Client: The target is the phage gp6-like head-tail connector protein from Acinetobacter: MSVLTISEAKSHQKIDDDDDSEILSKLESAELMAARFMGRYFYANEADKNAGLEEVANILNEAKTKANQFEENARNANDQEEREFYMNQAKQILYESRTEASMRINGVVINPVIRAGVLLTFGFLYETREATAELPVSAENTLFPFRINLGV

The starting minibinder is: DELKEYAEEVVEELKKNLKDYKLLALAVLPGPKNSKIYSINARAKDPSSGREYYMNFAIRQVGEGRFRMVAVKSYDPNGEEFAEKAVDAVRAMQ

This is the structural model for those sequences.
């Protein structure tokens, strides 16, 4: 599911006759790329934002449970390489869960500027047909006001 | 005026989200086929580096409820002069 509609995406790129599932896939990718750039998920309305916040505890608890299982596997490992593998898996799960929690905690209701940034990203993905993780400069400039956790 | 309301909403979002925000100019320029382009020129501070930068947004209406927007960002001390780049880009969008 996407926050922006397929109709908006089609209008932006003047798409008349194309596969809606492919358009939706690229739109969802553009939304995720924009969200990861900002460090925050964006939502259609306050109710959706609040629903996202309510998921945070479950996200962290499930990650803790999985990490504890990997830590137990590490304690039962036969050699140091196997032990390090399981410990790294536990670390990765916890890191990913903290990122997912943070993005919901810092969530934002969509506005015209975020909408424009997402549509610029979608247009780039639709026109270039490249598998890339980087936003076009035009989208980065547009989304920059909403970016958090820019680092030191 | 639908474009004016859209541009005012953009200005409010920038004011709410940019550190040390200062609006330098809000201009209405001619666009294609007797249309209008709103040009928003602002200055702000990058919270990660402490560097001052310029943001230039250009907005054009392409149909009922349909808009195009482009932003140019620059850390150049003369960054206000880059407003025309955003305007030129949005003028070319269809």
């Amino acid at each position: 599911m996407s926050v922006l509609t397929i109709s908006e995406a089609k209008s932006h790129q003047k798409i008349d006759d194309d596969d809606d599932s492919e358009i939706l896939s690229k739109l969802e990718s553009a939304e995720l790329m924009a969200a990861r750039f900002m460090g925050r998920y964006f939502y259609a309305n306050e109710a959706d934002k609040n629903a996202g916040l309510e998921e945070v505890a479950n996200i962290l608890n499930e990650a803790k449970t999985k990490a504890n299982q990997f830590e137990e596997n590490a304690r039962n490992a036969n050699d140091q390489e196997e032990r390090e593998f399981y410990m790294n898996q536990a670390k990765q799960i916890l890191y990913e869960s903290r990122t997912e929690a943070s993005m919901r905690i810092n969530g934002v209701v969509i506005n015209p500027v975020i909408r424009a940034g997402v549509l610029l990203t979608f247009g780039f993905l639709y026109e270039t047909r490249e598998a890339t993780a980087e936003l076009p400069v035009s989208a980065e400039n547009t989304l920059f006001p909403f970016r958090i956790n820019l680092g030191v | 005026d639908e474009l004016k309301e859209y541009a005012e909403e953009v200005v409010e979002e920038l004011k709410k989200n940019l550190k040390d925000y200062k609006l330098l100019a809000l201009a209405v320029l001619p666009g294609p086929k007797n249309s209008k382009i709103y040009s928003i020129n602002a200055r702000a501070k990058d919270p990660s580096s402490g560097r001052e930068y310029y943001m230039n947004f250009a907005i054009r209406q392409v149909g009922e409820g349909r808009f195009r927007m482009v932003a140019v960002k620059s850390y150049d001390p003369n960054g206000e002069e880059f407003a025309e780049k955003a305007v030129d880009a949005v003028r070319a969008m269809q």

Consultant: All structures and binding effects here are predicted by modelling rather than measured.

Client: In which direction do isoleucine in place of the binder's Phe57, methionine in place of Arg66 and histidine in place of Tyr75 push predicted binding?

Consultant: Sharply downward. Phe57 rests against the target's Val113 and Thr142, which the smaller isoleucine no longer holds. Methionine gives up Arg66's hydrogen bond to target Ser11, and histidine loses a faint touch on target Phe144. The starting design remains the incumbent, the best so far.

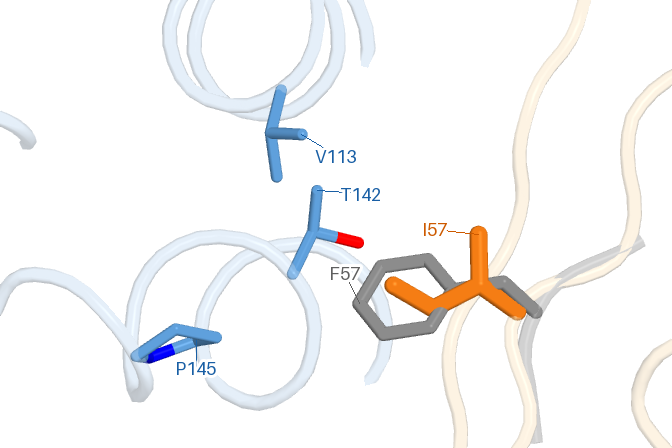
Isoleucine in place of Phe57 near target Val113, Thr142 and Pro145, with the old side chain gray, the new orange and target residues blue. These views use one predicted model apiece and draw its polar contacts as dashes; some don't hold up in repeat predictions, and the text doesn't count them.

Client: With aspartate in place of Glu13, does the binder gain or lose predicted affinity?

Consultant: It loses a great deal. Glu13, on the first helix, hydrogen-bonds to target Asn111. Aspartate touches Asn111 and Phe146 without that bond, probably because it is one carbon shorter. Binder Ala71 also loses its backbone bond to target Asn141.

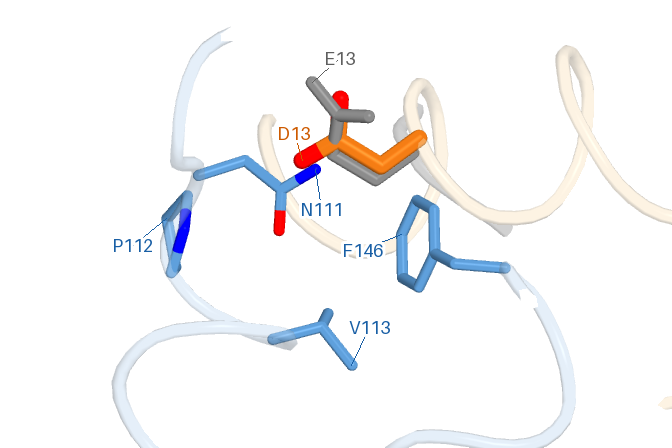
Aspartate in place of Glu13, with target Asn111 and Phe146.

Client: Is modelled binding stronger or weaker with glutamine in place of Tyr6, serine in place of Leu14 and alanine in place of Met55?

Consultant: Much weaker, and the binder shifts. Glutamine still meets target Pro112, but the smaller residues at 14 and 55 largely release target Pro145. New polar contacts, including a salt bridge from binder Glu13 to target Arg40, apparently cannot replace that nonpolar packing.

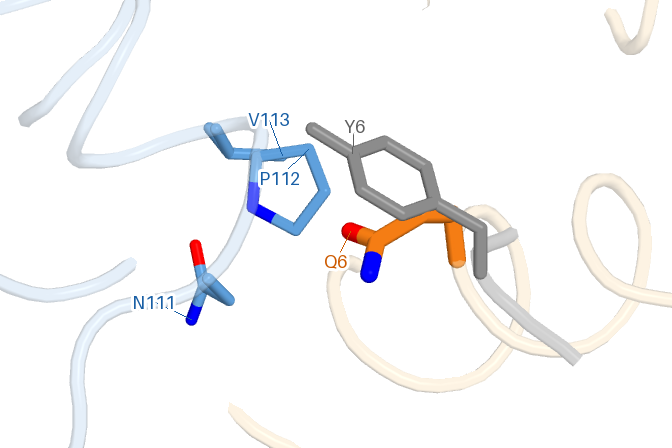
Glutamine in place of Tyr6 near target Pro112, with the old binder laid onto the new pose.

Client: How does arginine in place of Glu13 affect the computed favourability of binding?

Consultant: It falls steeply, and no reliable pose emerges. A long, positive side chain may fit poorly beside target Asn111, but there are no trustworthy contacts to confirm that.

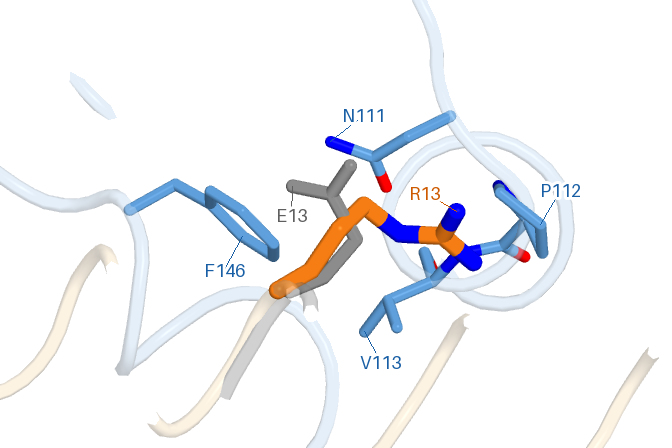
Arginine in place of Glu13 near target Asn111, laid onto the earlier pose.

Client: In the model, does serine in place of Ala71 tighten or loosen the complex?

Consultant: It loosens it. Ala71, on the fourth strand, lies against target Asn141 and bonds to it through the backbone. Serine bonds to target Thr142 instead, perhaps a poor trade for that snug fit.

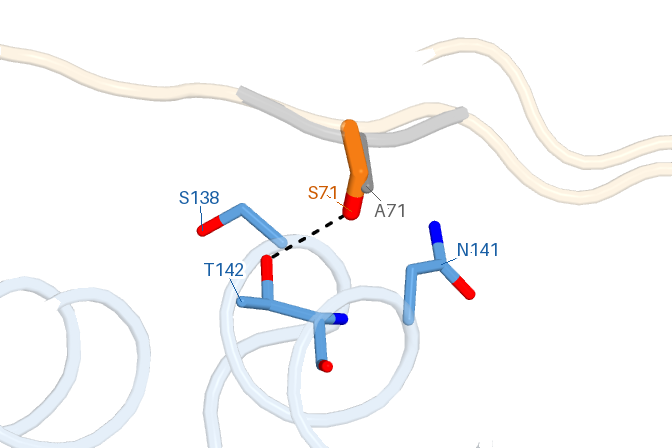
Serine in place of Ala71, with target Asn141 and Thr142.

Client: Which way do glutamate in place of Leu18 and asparagine in place of Asp46 move predicted binding?

Consultant: Far downward, leaving the pose uncertain. Leu18 sits in a loop against target Pro145, while Asp46 only grazes target Phe144. A charge beside that nonpolar patch could be costly, though the mutations cannot be separated here.

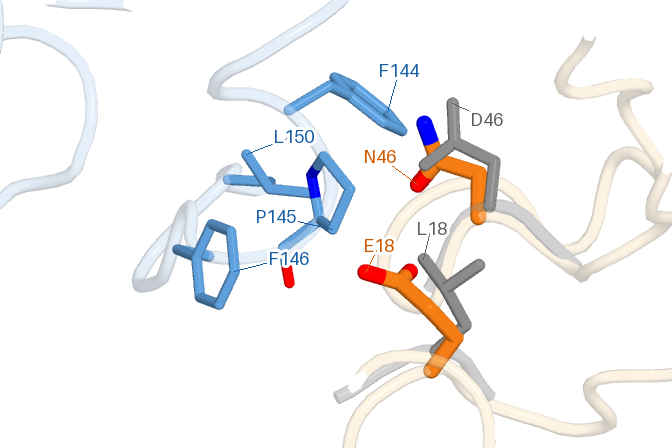
Glutamate in place of Leu18 and asparagine in place of Asp46 near target Phe144 and Pro145, laid onto the earlier pose.

Client: Does arginine in place of Gln94 gain or lose affinity in the prediction?

Consultant: Neither; affinity is roughly conserved. The binder's last residue goes from brushing target Lys14 to resting on it, without evident benefit. The incumbent stays.

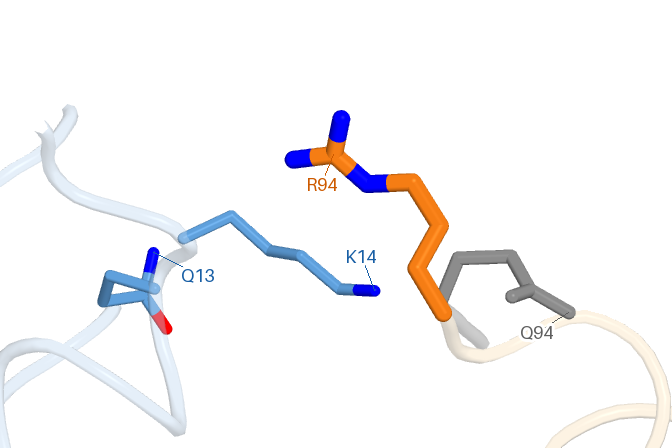
Arginine in place of Gln94, beside target Lys14.

Client: With only isoleucine in place of Phe57, is predicted binding stronger or weaker?

Consultant: Weaker, though less so than in the first step. This third-strand position again loses target Val113 and Thr142, and binder Ala71 loses its backbone bond to target Asn141. The aromatic ring seems to fill space that a short, branched chain cannot.

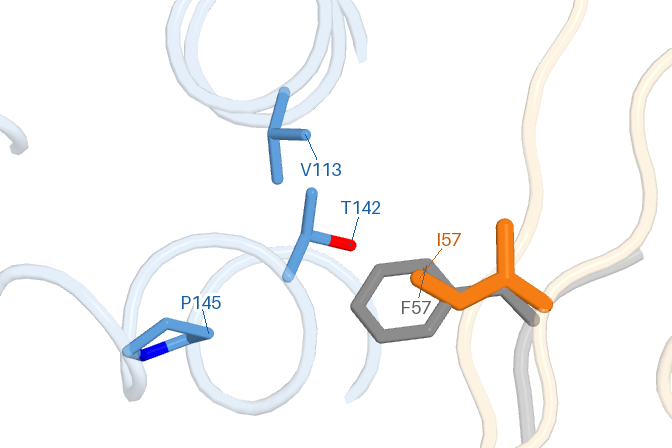
Isoleucine in place of Phe57, with target Val113 and Thr142.

Client: What happens to computed favourability with isoleucine in place of Ser48 and tyrosine in place of Phe57?

Consultant: It goes up, and this variant becomes the incumbent. Tyrosine keeps the ring's packing and adds hydrogen bonds to the target backbone at Asn141 and Thr142. Isoleucine reaches target Arg147 from a loop position that had no steady contact. Either mutation, or both, could be responsible.

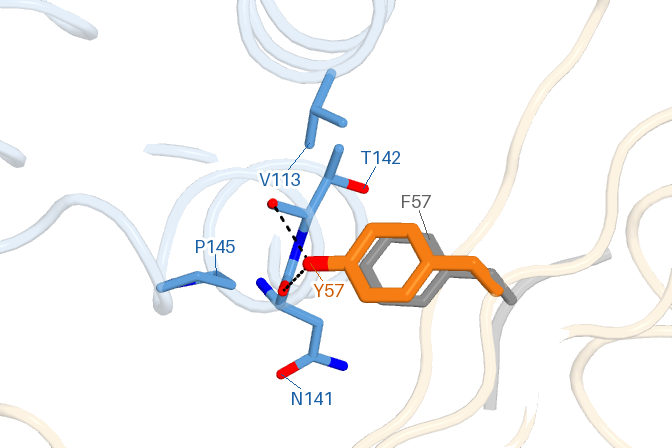
Tyrosine in place of Phe57, with target Val113, Asn141 and Thr142.

Client: Do isoleucine in place of Glu9, valine in place of Ile48 and glutamine in place of Met69 tighten or loosen the modelled complex?

Consultant: They loosen it greatly. Position 9 still meets target Pro112, but the shorter valine loses target Arg147. Met69 covers the target's Pro112, Val113 and Ala116; glutamine keeps Ala116 and bonds to the Pro112 backbone but leaves Val113. A polar amide plausibly suits this greasy surface less well.

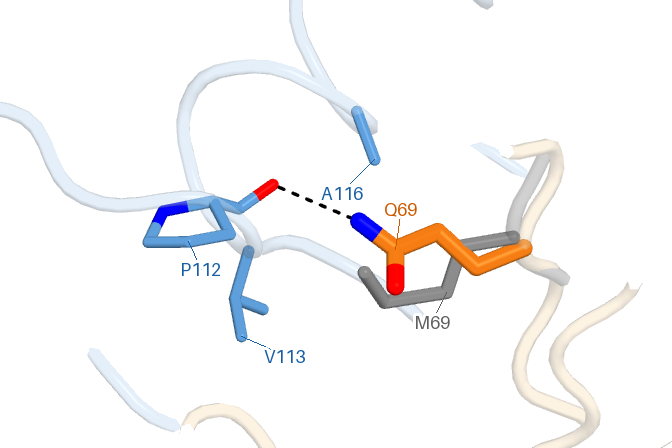
Glutamine in place of Met69, with target Pro112, Val113 and Ala116.

Client: Where does isoleucine in place of Val72 send predicted binding?

Consultant: Downward. Both residues scarcely reach target Asn141, so the local contacts do not explain it. Binder Tyr57 and Arg66 lose hydrogen bonds to target Asn141 and Ser11 respectively, which suggests an indirect disturbance.

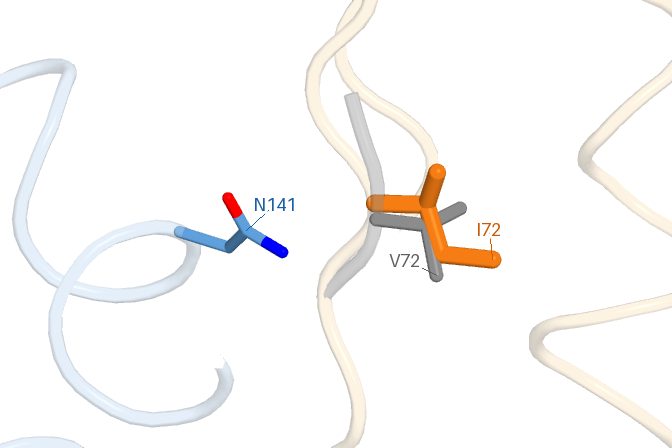
Isoleucine in place of Val72, beside target Asn141.

Client: Is affinity expected to rise or fall with asparagine in place of Asp46, valine in place of Tyr53 and aspartate in place of Met69?

Consultant: It falls heavily, with no dependable pose. In the incumbent, Asp46 and Tyr53 both lean on target Phe144. Removing Tyr53's ring could uncover it, and aspartate would put a charge against Met69's nonpolar patch, but no single cause is isolated.

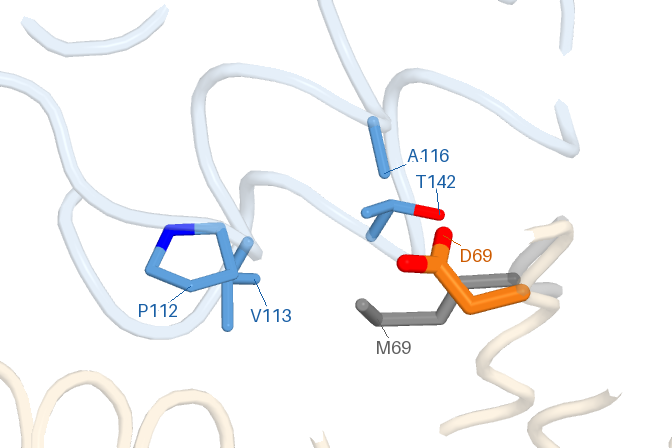
Aspartate in place of Met69 near target Pro112, Val113 and Ala116, laid onto the earlier pose.

Client: Is the modelled binding stronger or weaker with asparagine in place of Lys73?

Consultant: Stronger, so it carries forward. Like lysine, asparagine touches target Phe144, but its short amide also hydrogen-bonds to the backbone of target Asn141. Binder Asp46 gains a salt bridge with target Arg147. Together these apparently outweigh the losses, which include Tyr57's bond to Asn141.

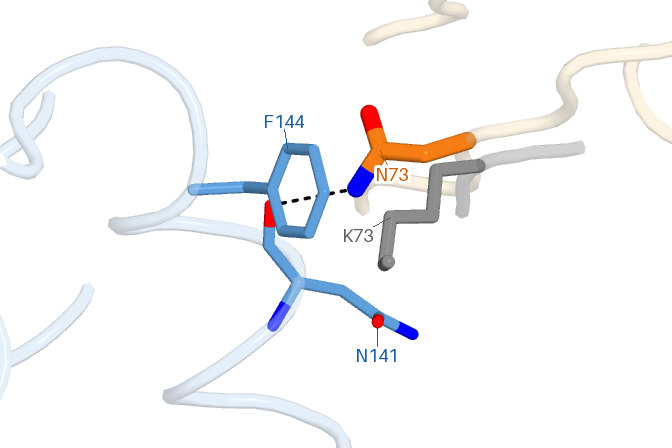
Asparagine in place of Lys73, with target Asn141 and Phe144.

Client: How do alanine in place of Glu13, alanine in place of Leu18 and glutamate in place of Arg66 affect predicted favourability?

Consultant: It increases, and all three join the incumbent. The alanines keep contact with target Asn111 and Pro145 respectively. Glu66 hydrogen-bonds to target Ser11, which Arg66 by now only skims, and binder Asn17 gains a bond to target Arg40. Credit cannot be divided, but Glu13's hydrogen bond proves dispensable here. Aspartate and arginine may therefore have suffered from awkwardly placed charges, beyond any loss of that bond.

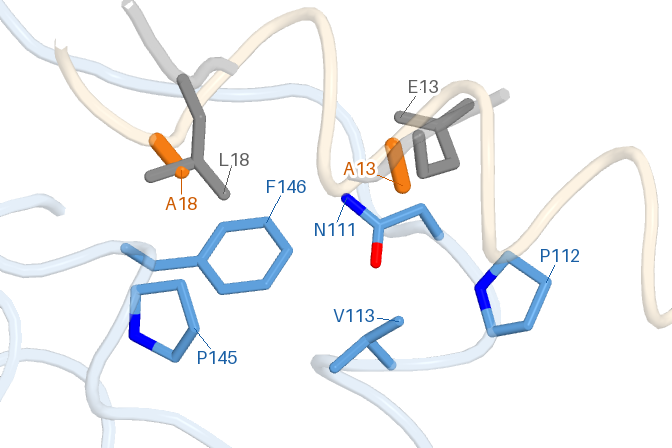
Alanine in place of Glu13 and of Leu18, with target Asn111 and Pro145.

Client: Do glutamate in place of Tyr6 and aspartate in place of Glu64 tighten or loosen the predicted complex?

Consultant: Neither; it is about the same, and the incumbent stays. Glu6 still lies against target Pro112, so a ring seems unnecessary there. Position 64 makes no lasting target contact either way.

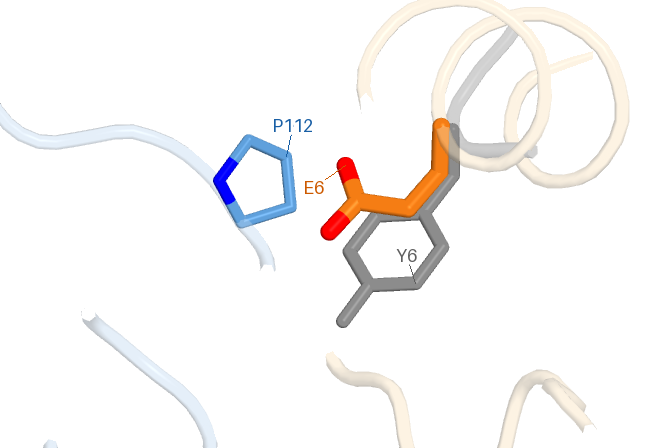
Glutamate in place of Tyr6, beside target Pro112.

Client: In which direction does tyrosine in place of Gln94 push computed binding?

Consultant: Nowhere much. Like arginine, tyrosine settles against target Lys14 without clear gain, and it is not kept.

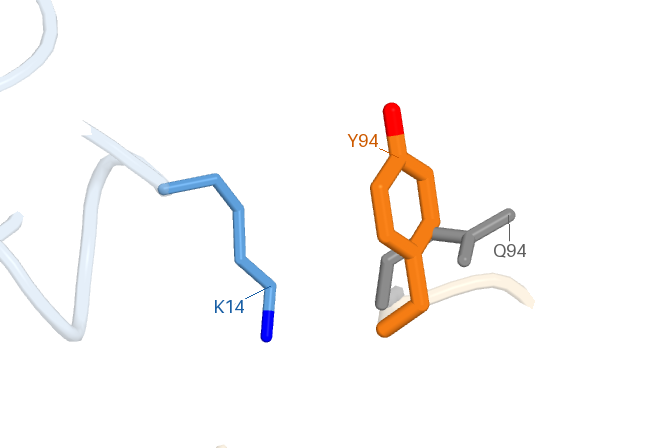
Tyrosine in place of Gln94, beside target Lys14.

Client: Which design is best overall?

Consultant: The incumbent, carrying Ala13, Ala18, Ile48, Tyr57, Glu66 and Asn73. It has a confidently modelled interface and is predicted to bind far better than the start: DELKEYAEEVVEALKKNAKDYKLLALAVLPGPKNSKIYSINARAKDPISGREYYMNYAIRQVGEGEFRMVAVNSYDPNGEEFAEKAVDAVRAMQ

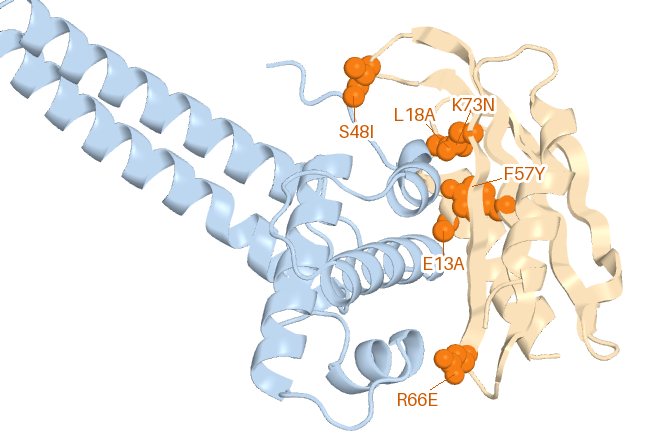
The final complex, with the target pale blue, the binder pale orange and side chains that differ from the start as orange spheres.

Client: What does this target want from a binder?

Consultant: The predictions favor nonpolar cover for the target's Val113, Ala116, Phe144 and Pro145, supplied by binder Val10, Leu14, Tyr53, Met55 and Met69. They favor an aromatic ring at 57 and hydrogen bonds to the target backbone at Asn141 and Thr142, made by Asn73 and Tyr57. Around the edge, binder Asp46 and Ile48 engage target Arg147, and Glu66 meets target Ser11. Alanine suffices at 13 and 18 in the final combination, while 6, 64 and 94 look tolerant.

They disfavor aspartate or arginine at 13, isoleucine at 57 or 72, and serine at 71. Shrinking 14 and 55, or putting glutamate at 18, asparagine at 46 or a polar residue at 69, also looks risky, though that evidence comes only from combined mutations.